Minibinder substitutions against a Micrococcales MaoC-like domain

A phenylalanine at the end of a β-strand was the landmark of the site on this target, a MaoC-like domain-containing protein from Micrococcales. Beside that strand lay a helix rich in methionine and other nonpolar residues. Nothing was assayed: all structures and effects on binding were predicted by a model.

Target sequence: MLDLFKMPLGSQIFSDTKLVSRDDLVRYAAASGDFNPIHYRDDFARAVGLPGVICHGMLTMALAIAPLMTQLGTDVSRLSSYGVRFSKPVPVPVGKNPLDEQSVGALLSIKAFLRKREDSKAIIELIVSLDDETVLTKAFAEISLKI

Starting binder, 63 residues: MYVTITVRRRGVTTELRLPEEQVPRGVPIDPRDADVTIRFSPDVSPEVRRAFPFIAREINRYV

Predicted structure:
């Protein structure tokens, strides 16, 4: 179990990467019902001022916390709050060879740090970046430490 | 038993409070430059907390 009671403030809880492919966006659209064309049509996305197809914001938010949920295991019941600010789009490219099965997409860097322990809560900051640019800000999860 | 979703965008705050047992109908949200916070009442089951991305996906359904 992750020891949030005693871990020093500023400790890195994890450092991970997540590759988001166009296939992942198709699966997420089907599961979520979010068929906004900005998530599957490059021409439409560019017409509305985006650099091309982008990842669903809520999928980025979900991927950012997934490693923490894995580490929490049964203590996921202590997760009381999770919030983010969506600050930058996450472009999800395709490869140049349409028959190449090698995954191409947005490679997210996700890190988590214990920032505060107060009022029987641990405050964990998620740092989510694409190409060294932060795509979520104010990304905080609150974990109850009450017994 | 409730999951509360708060969206703040361009000075407007929208709040949805959803019973644990319902698959929520989402509120249309443009997530660009939005603050989104999800909160769980203390008695919400671990299964719902793990389904967190599913609840969030339902919000996106109408955006």
């Amino acid at each position: 179990m992750l020891d949030l009671f005693k871990m020093p403030l500023g400790s890195q809880i994890f450092s991970d990467t997540k590759l988001v492919s166009r296939d992942d966006l198709v699966r997420y659209a089907a599961a979520s019902g979010d068929f906004n064309p900005i998530h599957y049509r490059d021409d439409f996305a560019r017409a509305v001022g985006l650099p091309g197809v982008i990842c669903h914001g809520m999928l980025t938010m979900a991927l950012a916390i997934a490693p923490l949920m894995t580490q929490l295991g049964t203590d996921v019941s202590r997760l009381s709050s999770y919030g983010v600010r969506f600050s930058k789009p996450v472009p999800v490219p395709v490869g140049k060879n349409p028959l190449d099965e090698q995954s191409v997409g947005a490679l997210l860097s996700i890190k988590a740090f214990l920032r505060k322990r107060e009022d029987s809560k641990a405050i964990i900051e998620l740092i989510v970046s694409l190409d060294d640019e932060t795509v979520l800000t104010k990304a905080f999860a609150e974990i109850s430490l009450k017994i | 038993m409730y999951v509360t979703i708060t969206v703040r965008r361009r000075g407007v705050t929208t709040e949805l409070r959803l019973p644990e047992e319902q698959v929520p109908r989402g509120v249309p949200i443009d997530p660009r430059d939005a603050d989104v916070t999800i909160r769980f009442s203390p008695d919400v089951s671990p299964e719902v907390r793990r389904a967190f991305p599913f609840i969030a996906r339902e919000i996106n359904r109408y955006v």

In the starting complex, the binder's third strand paired with the target strand running from S80 to that phenylalanine, F86. The binder's first helix rested against the target's A62, M69, V76, S77 and Y82. Each mutant was made from the current lead, initially this design, and compared with it.

1. The first mutant combined R39D and N60E. The binder's R39, on the pairing strand, grazed target S80 and S81, while loop residue N60 had no lasting contact. With both substitutions, the predicted interaction was undisturbed, and neither was kept. D39 formed a hydrogen bond to target S81, and E60 found no partner. The new bond may have been worth little more than the bonds to water it replaced.

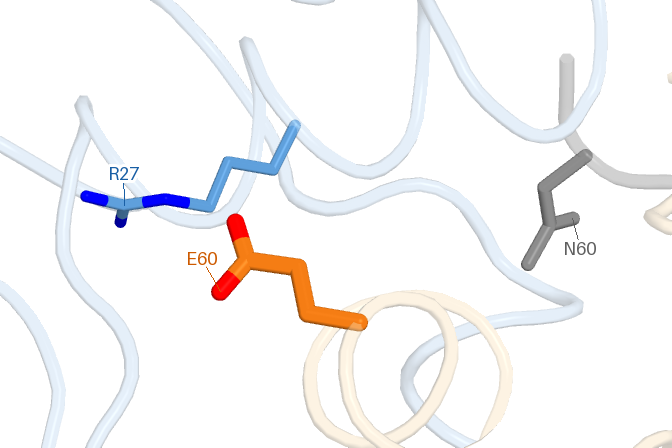
N60E near target R27, with the old binder laid onto the new pose, the old side chain in gray, the new one in orange and the target in blue. Only one of the repeated predictions is pictured each time, with dashes for its possible hydrogen bonds; some don't hold up in repeat predictions, and the text doesn't count them.

2. A56W put a large aromatic side chain on a binder loop, where alanine had brushed target Y28. The variant was predicted to leave the binder about as able to bind the target, so the lead stood. Tryptophan also only brushed Y28, which suggested that the extra bulk added no useful packing.

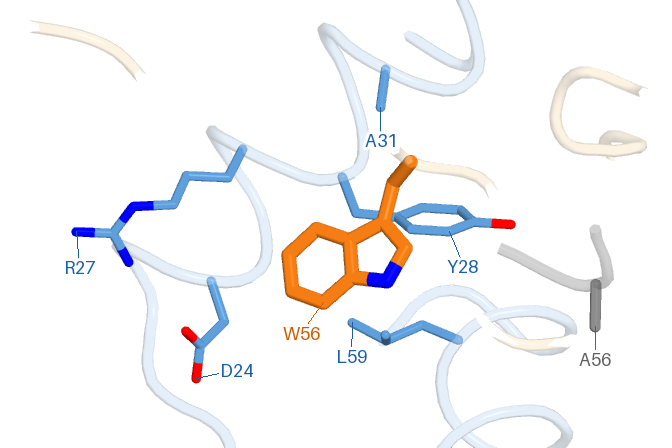
A56W with target D24, R27, Y28, A31 and L59, the old binder overlaid on the new pose.

3. P31E and N60S changed two binder loop residues: P31 lightly touched target F86, and N60 had no stable partner. The binding outlook was computed as likely neutral, and the pair was dropped. In a shifted pose, E31 packed against target G57 and F86, and binder I59 met target Y28. E31 also sat near the negatively charged target D34, so repulsion may have offset the added packing.

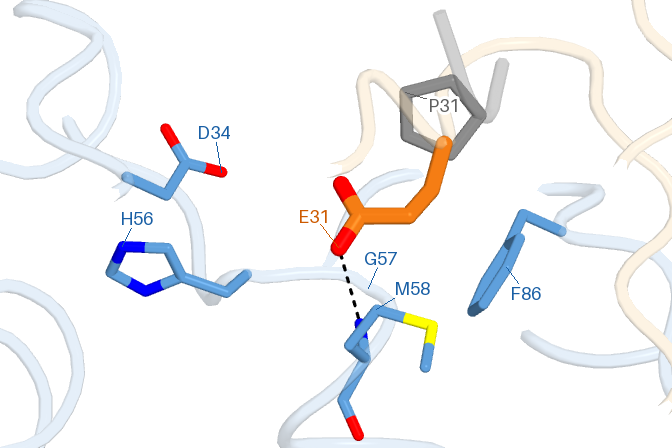
P31E with target D34, H56, G57, M58 and F86.

4. R57Y replaced a binder loop arginine that skimmed target S32. Once it was made, the modelled interaction stayed about as in the current lead, which was retained. Y57 made no persistent contact, and binder R49 lost its packing against target V76. The side chain at position 57 apparently contributed little in this pose.

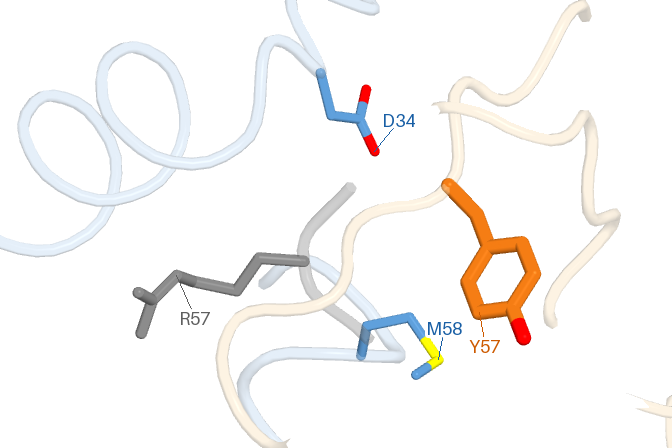
R57Y with target D34 and M58, the old binder superposed on the new pose.

5. F40A was paired with R57M. The binder's strand residue F40 lay against target L79 and S80 and shared a backbone hydrogen bond with S80, while R57 skimmed target S32. Set against the current lead, the variant was a weaker predicted binder and was discarded. It could not be placed reliably on the target. Loss of the phenyl ring was a plausible cause, although this mutant did not separate the two substitutions.

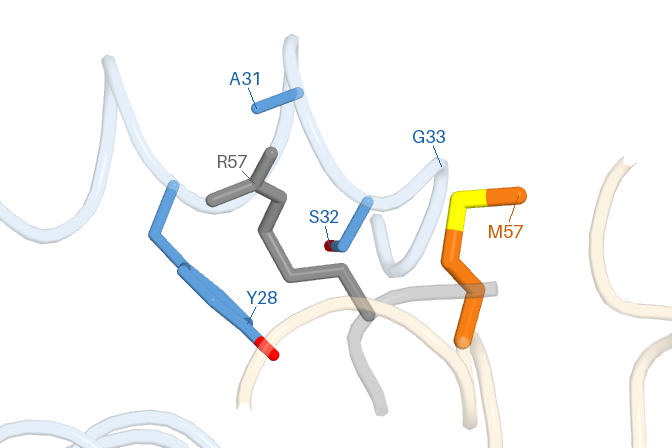
R57M with target Y28, A31, S32 and G33.

6. F52L trimmed a binder helix residue that rested on target M69 and Y82. The resulting complex was predicted to be about as tight as with the current lead, and leucine was not adopted. L52 had no steady hold on the target, so the ring's contacts had seemingly brought little net benefit.

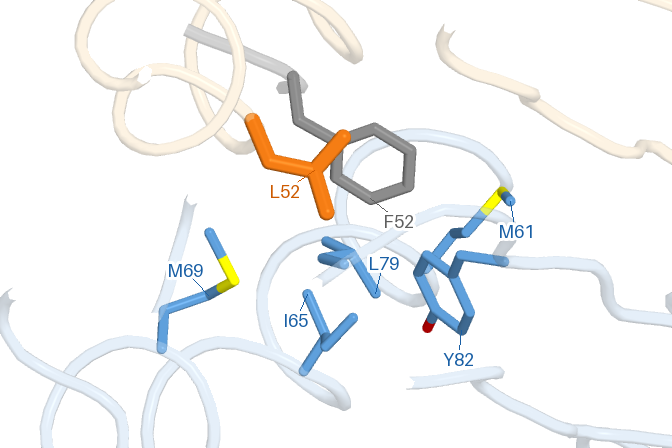
F52L with target M61, I65, M69, L79 and Y82.

7. D35Y replaced the binder strand aspartate that lay against target R85 and formed a salt bridge with it. Due to this substitution, the predicted interaction was undermined, and D35 stayed. No dependable pose emerged. Tyrosine is bulky and uncharged, so the likely cost was the lost charge pairing with arginine.

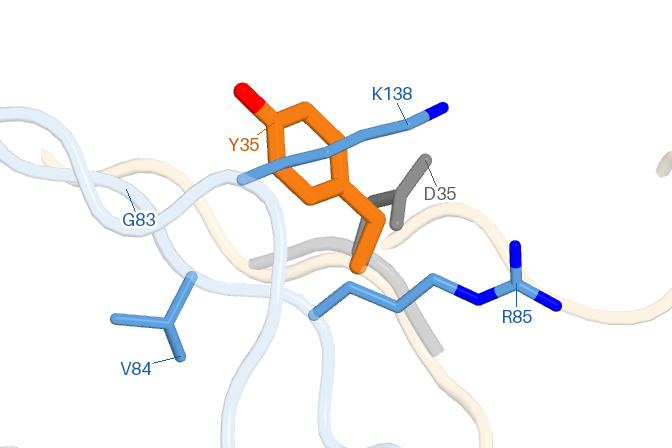
D35Y with target G83, V84, R85 and K138.

8. F40Q put a polar amide where the binder's phenylalanine had covered target L79 and S80. The variant was expected to leave the binder less able to bind the target, and it was rejected. Its position in the complex was uncertain. Glutamine can make the same backbone hydrogen bond, so the result pointed to a need for nonpolar bulk, in agreement with the mutant containing F40A.

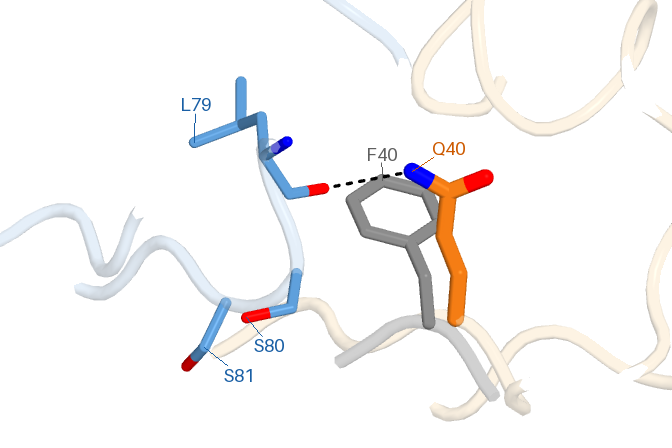
F40Q with target L79, S80 and S81.

9. D33F altered the binder loop just before the pairing strand, where D33 shared a backbone hydrogen bond with target F86. The predicted binding outlook was likely negative, and the lead was unchanged. The model settled on no trustworthy pose. A backbone contact alone did not explain the side-chain preference, though aspartate may have helped shape the turn into the strand.

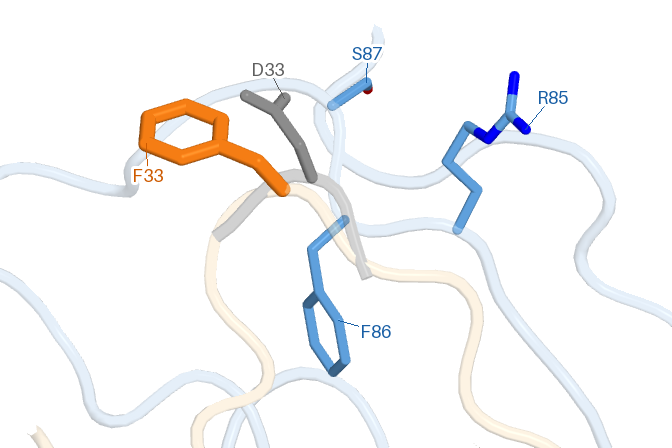
D33F with target R85, F86 and S87.

10. I55N and N60T changed two binder loop residues, neither in steady contact with the target. Once they were made, the predicted interaction was strengthened, and this mutant became the current lead. The new residues also lacked steady contacts, but the pose shifted: binder P31 now packed against target G57, binder F54 against target Y28, and binder I59 against target R27. The benefit was probably indirect, through a rearranged loop, and could not be assigned to either substitution alone.

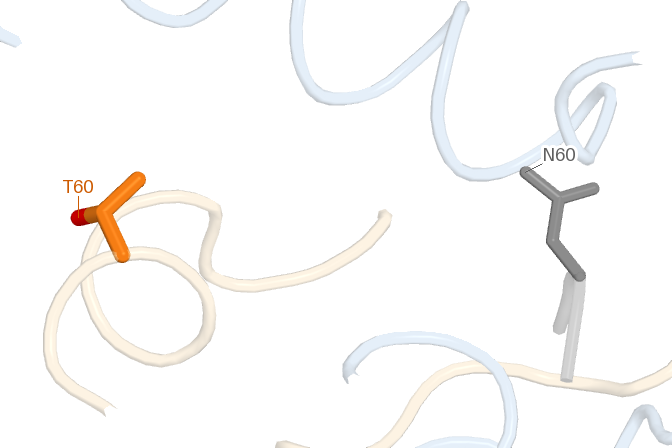
N60T, with the old binder laid onto the new pose and no target residue near enough to draw.

11. R10N came with A34P. The binder's R10 sat in a loop without a regular target partner, whereas its strand residue A34 shared a backbone hydrogen bond with target F86. Set against the current lead, the variant was a far weaker predicted binder and was abandoned. No reliable pose was found. Proline lacks an amide hydrogen and fits poorly into paired strands, making A34P the likelier cause, though it was not tested alone.

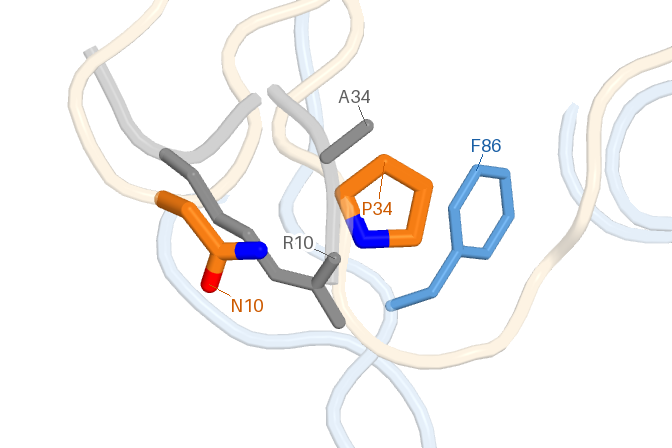
A34P and R10N with target F86.

12. F52A removed the ring from a binder helix residue that, in the current lead, only grazed target M69. The complex bearing it was predicted to be far tighter, and the mutant took over as lead, retaining I55N and N60T. A52 made no lasting contact, but the binder moved again. Its I29 reached target M58, its P53 reached target M69, and its F54 traded packing against target Y28 for a backbone hydrogen bond to it. Contacts of binder P28 with target D34 and binder I59 with target R27 disappeared. Alanine may have let the helix settle in a way that larger residues prevented, although leucine had been tried only in the earlier lead.

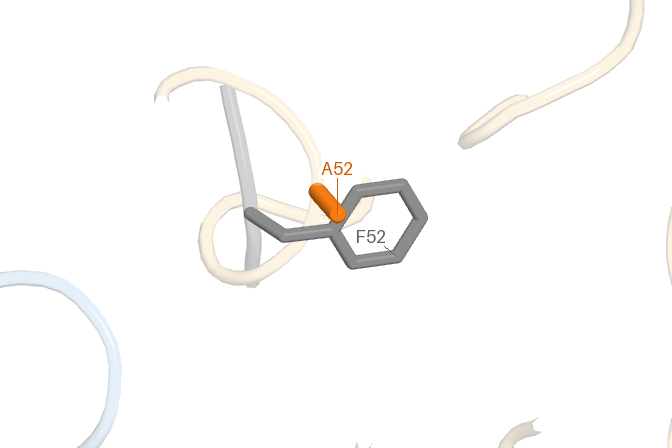
F52A, with no target residue close enough to be shown.

13. I38Y enlarged a binder strand residue that touched target M61 and shared a backbone hydrogen bond with target Y82. The substitution left the computed interaction essentially undisturbed and was not carried forward. Y38 kept both contacts and also reached target M58. There seemed to be room for a ring here, but little to gain from one.

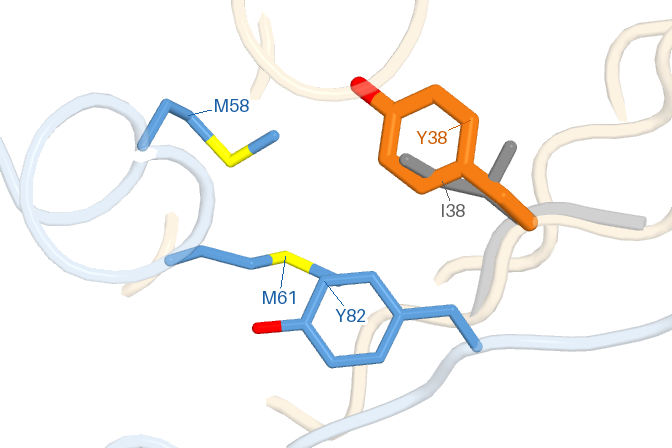
I38Y with target M58, M61 and Y82.

14. P31A and P53I replaced two binder prolines. Loop residue P31 lay on target G57 and F86, and helix residue P53 nestled among target A62, I65, M69 and Y82. The variant was predicted to leave the binder about as able to bind, so both prolines stayed. A31 kept the same partners, while I53 kept all but I65. Binder R32 gained packing with target I38, and binder P46 with target T74 and S77, but binder F54 left target L59. These gains and losses may have balanced.

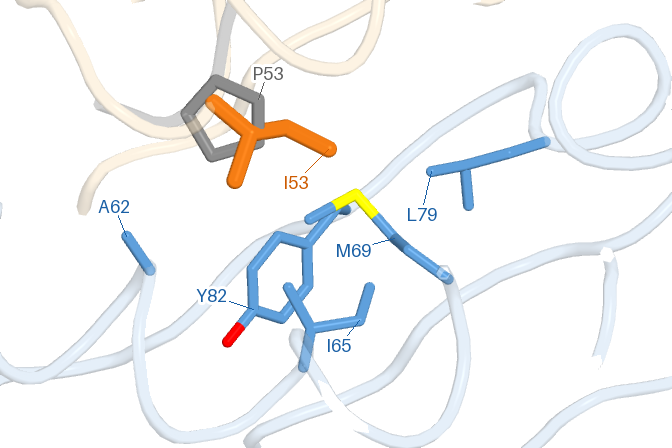
P53I with target A62, I65, M69, L79 and Y82.

15. R49E reversed a charge on the binder helix. R49 had stretched along target V76 and S77 and hydrogen-bonded to the backbone of target S77 and L79. The predicted binding outlook was strongly negative, and arginine was retained. E49 kept the packing but lost the hydrogen bonds, and binder P31 parted from target G57. Glutamate cannot donate hydrogen bonds to backbone carbonyls as arginine does, which probably explained much of the loss.

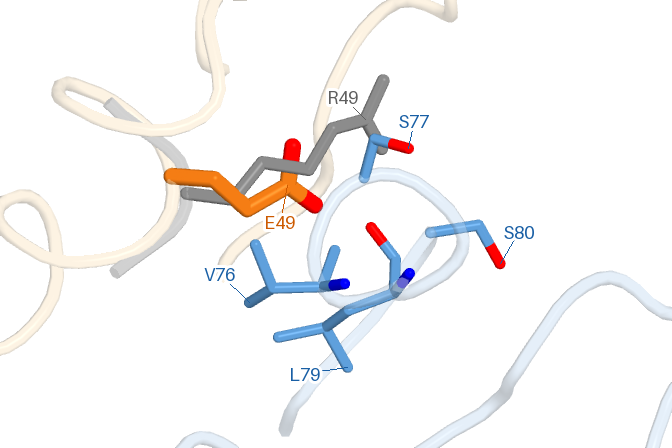
R49E with target V76, S77, L79 and S80.

16. V36W enlarged a binder strand residue seated among target M58, M61 and F86, with a backbone hydrogen bond to target V84. Once it was made, the modelled interaction was severely undermined, and the lead stood. W36 lost M61 but kept its other partners. Binder I29 and P31 came away from target M58 and G57, respectively, while binder D35 gained a salt bridge to target K138. The indole was probably too large for valine's niche and displaced the neighbouring loop.

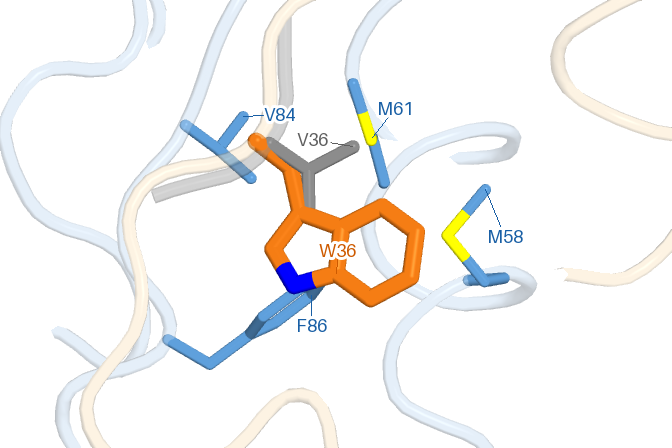
V36W with target M58, M61, V84 and F86.

17. P31L and N55F put larger nonpolar side chains in two binder loops. P31 had rested on target G57 and F86, and N55 by now lay against target M58. Set against the current lead, the variant was a far weaker predicted binder and was not kept. L31 added M58 to its contacts, while F55 moved to target Y28 and S32. Binder I29 lost target M58, and target A31 lost both its packing with binder A56 and its backbone hydrogen bond with binder R57. Added bulk may have unseated both loops, but the share of each substitution was unresolved.

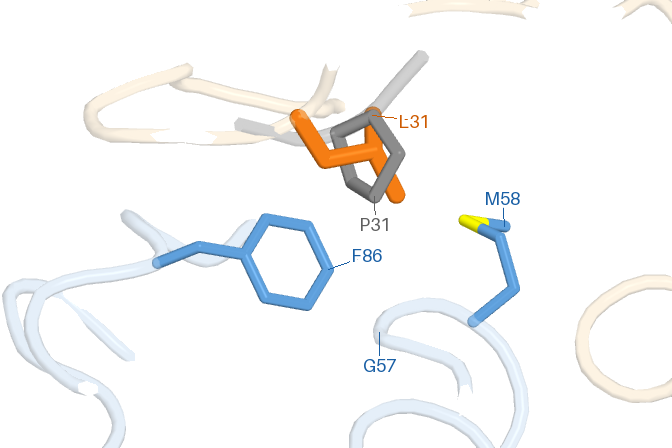
P31L with target G57, M58 and F86.

The best design overall was mutant 12, carrying F52A, I55N and N60T. It was predicted to bind far better than the starting design, and its interface was modelled with confidence.

Final sequence: MYVTITVRRRGVTTELRLPEEQVPRGVPIDPRDADVTIRFSPDVSPEVRRAAPFNAREITRYV

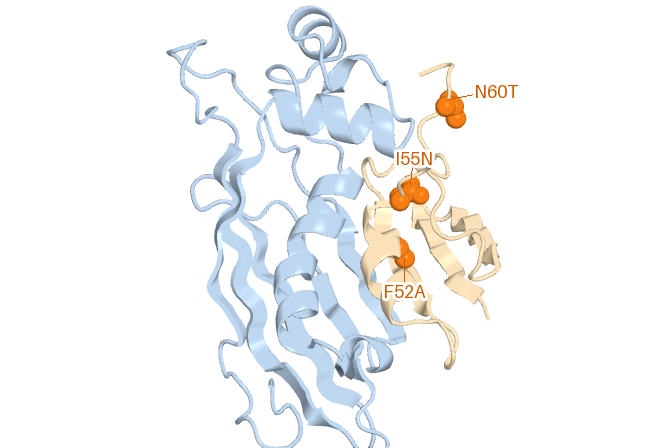
The whole final complex, with the target in pale blue, the binder in pale orange and the side chains changed by F52A, I55N and N60T as orange spheres.

The predictions favored a binder whose strand paired with the target's S80 to F86 through the backbones of binder A34, V36, I38 and F40. Along that strand, they favored an acidic residue at 35 facing target R85, a compact nonpolar one at 36 among target M58, M61 and F86, and a large nonpolar one at 40 against target L79. Binder position 38 accepted isoleucine or tyrosine. On the binder helix, the preferred arrangement had arginine at 49 bonding to the target backbone, a small residue at 52, and a nonpolar residue at 53 against target A62, M69 and Y82. In the binder loops, N55 and T60 were favored as a pair, and the best pose held binder I29 on target M58, binder P31 on target G57 and F86, and binder A56 and R57 against target A31.

The predictions argued against charge reversal at binder position 49, tryptophan at 36, tyrosine at 35, phenylalanine at 33 and glutamine at 40. On the less direct evidence of double mutants, they also disfavored alanine at 40, proline at 34, and added bulk at 31 and 55 together.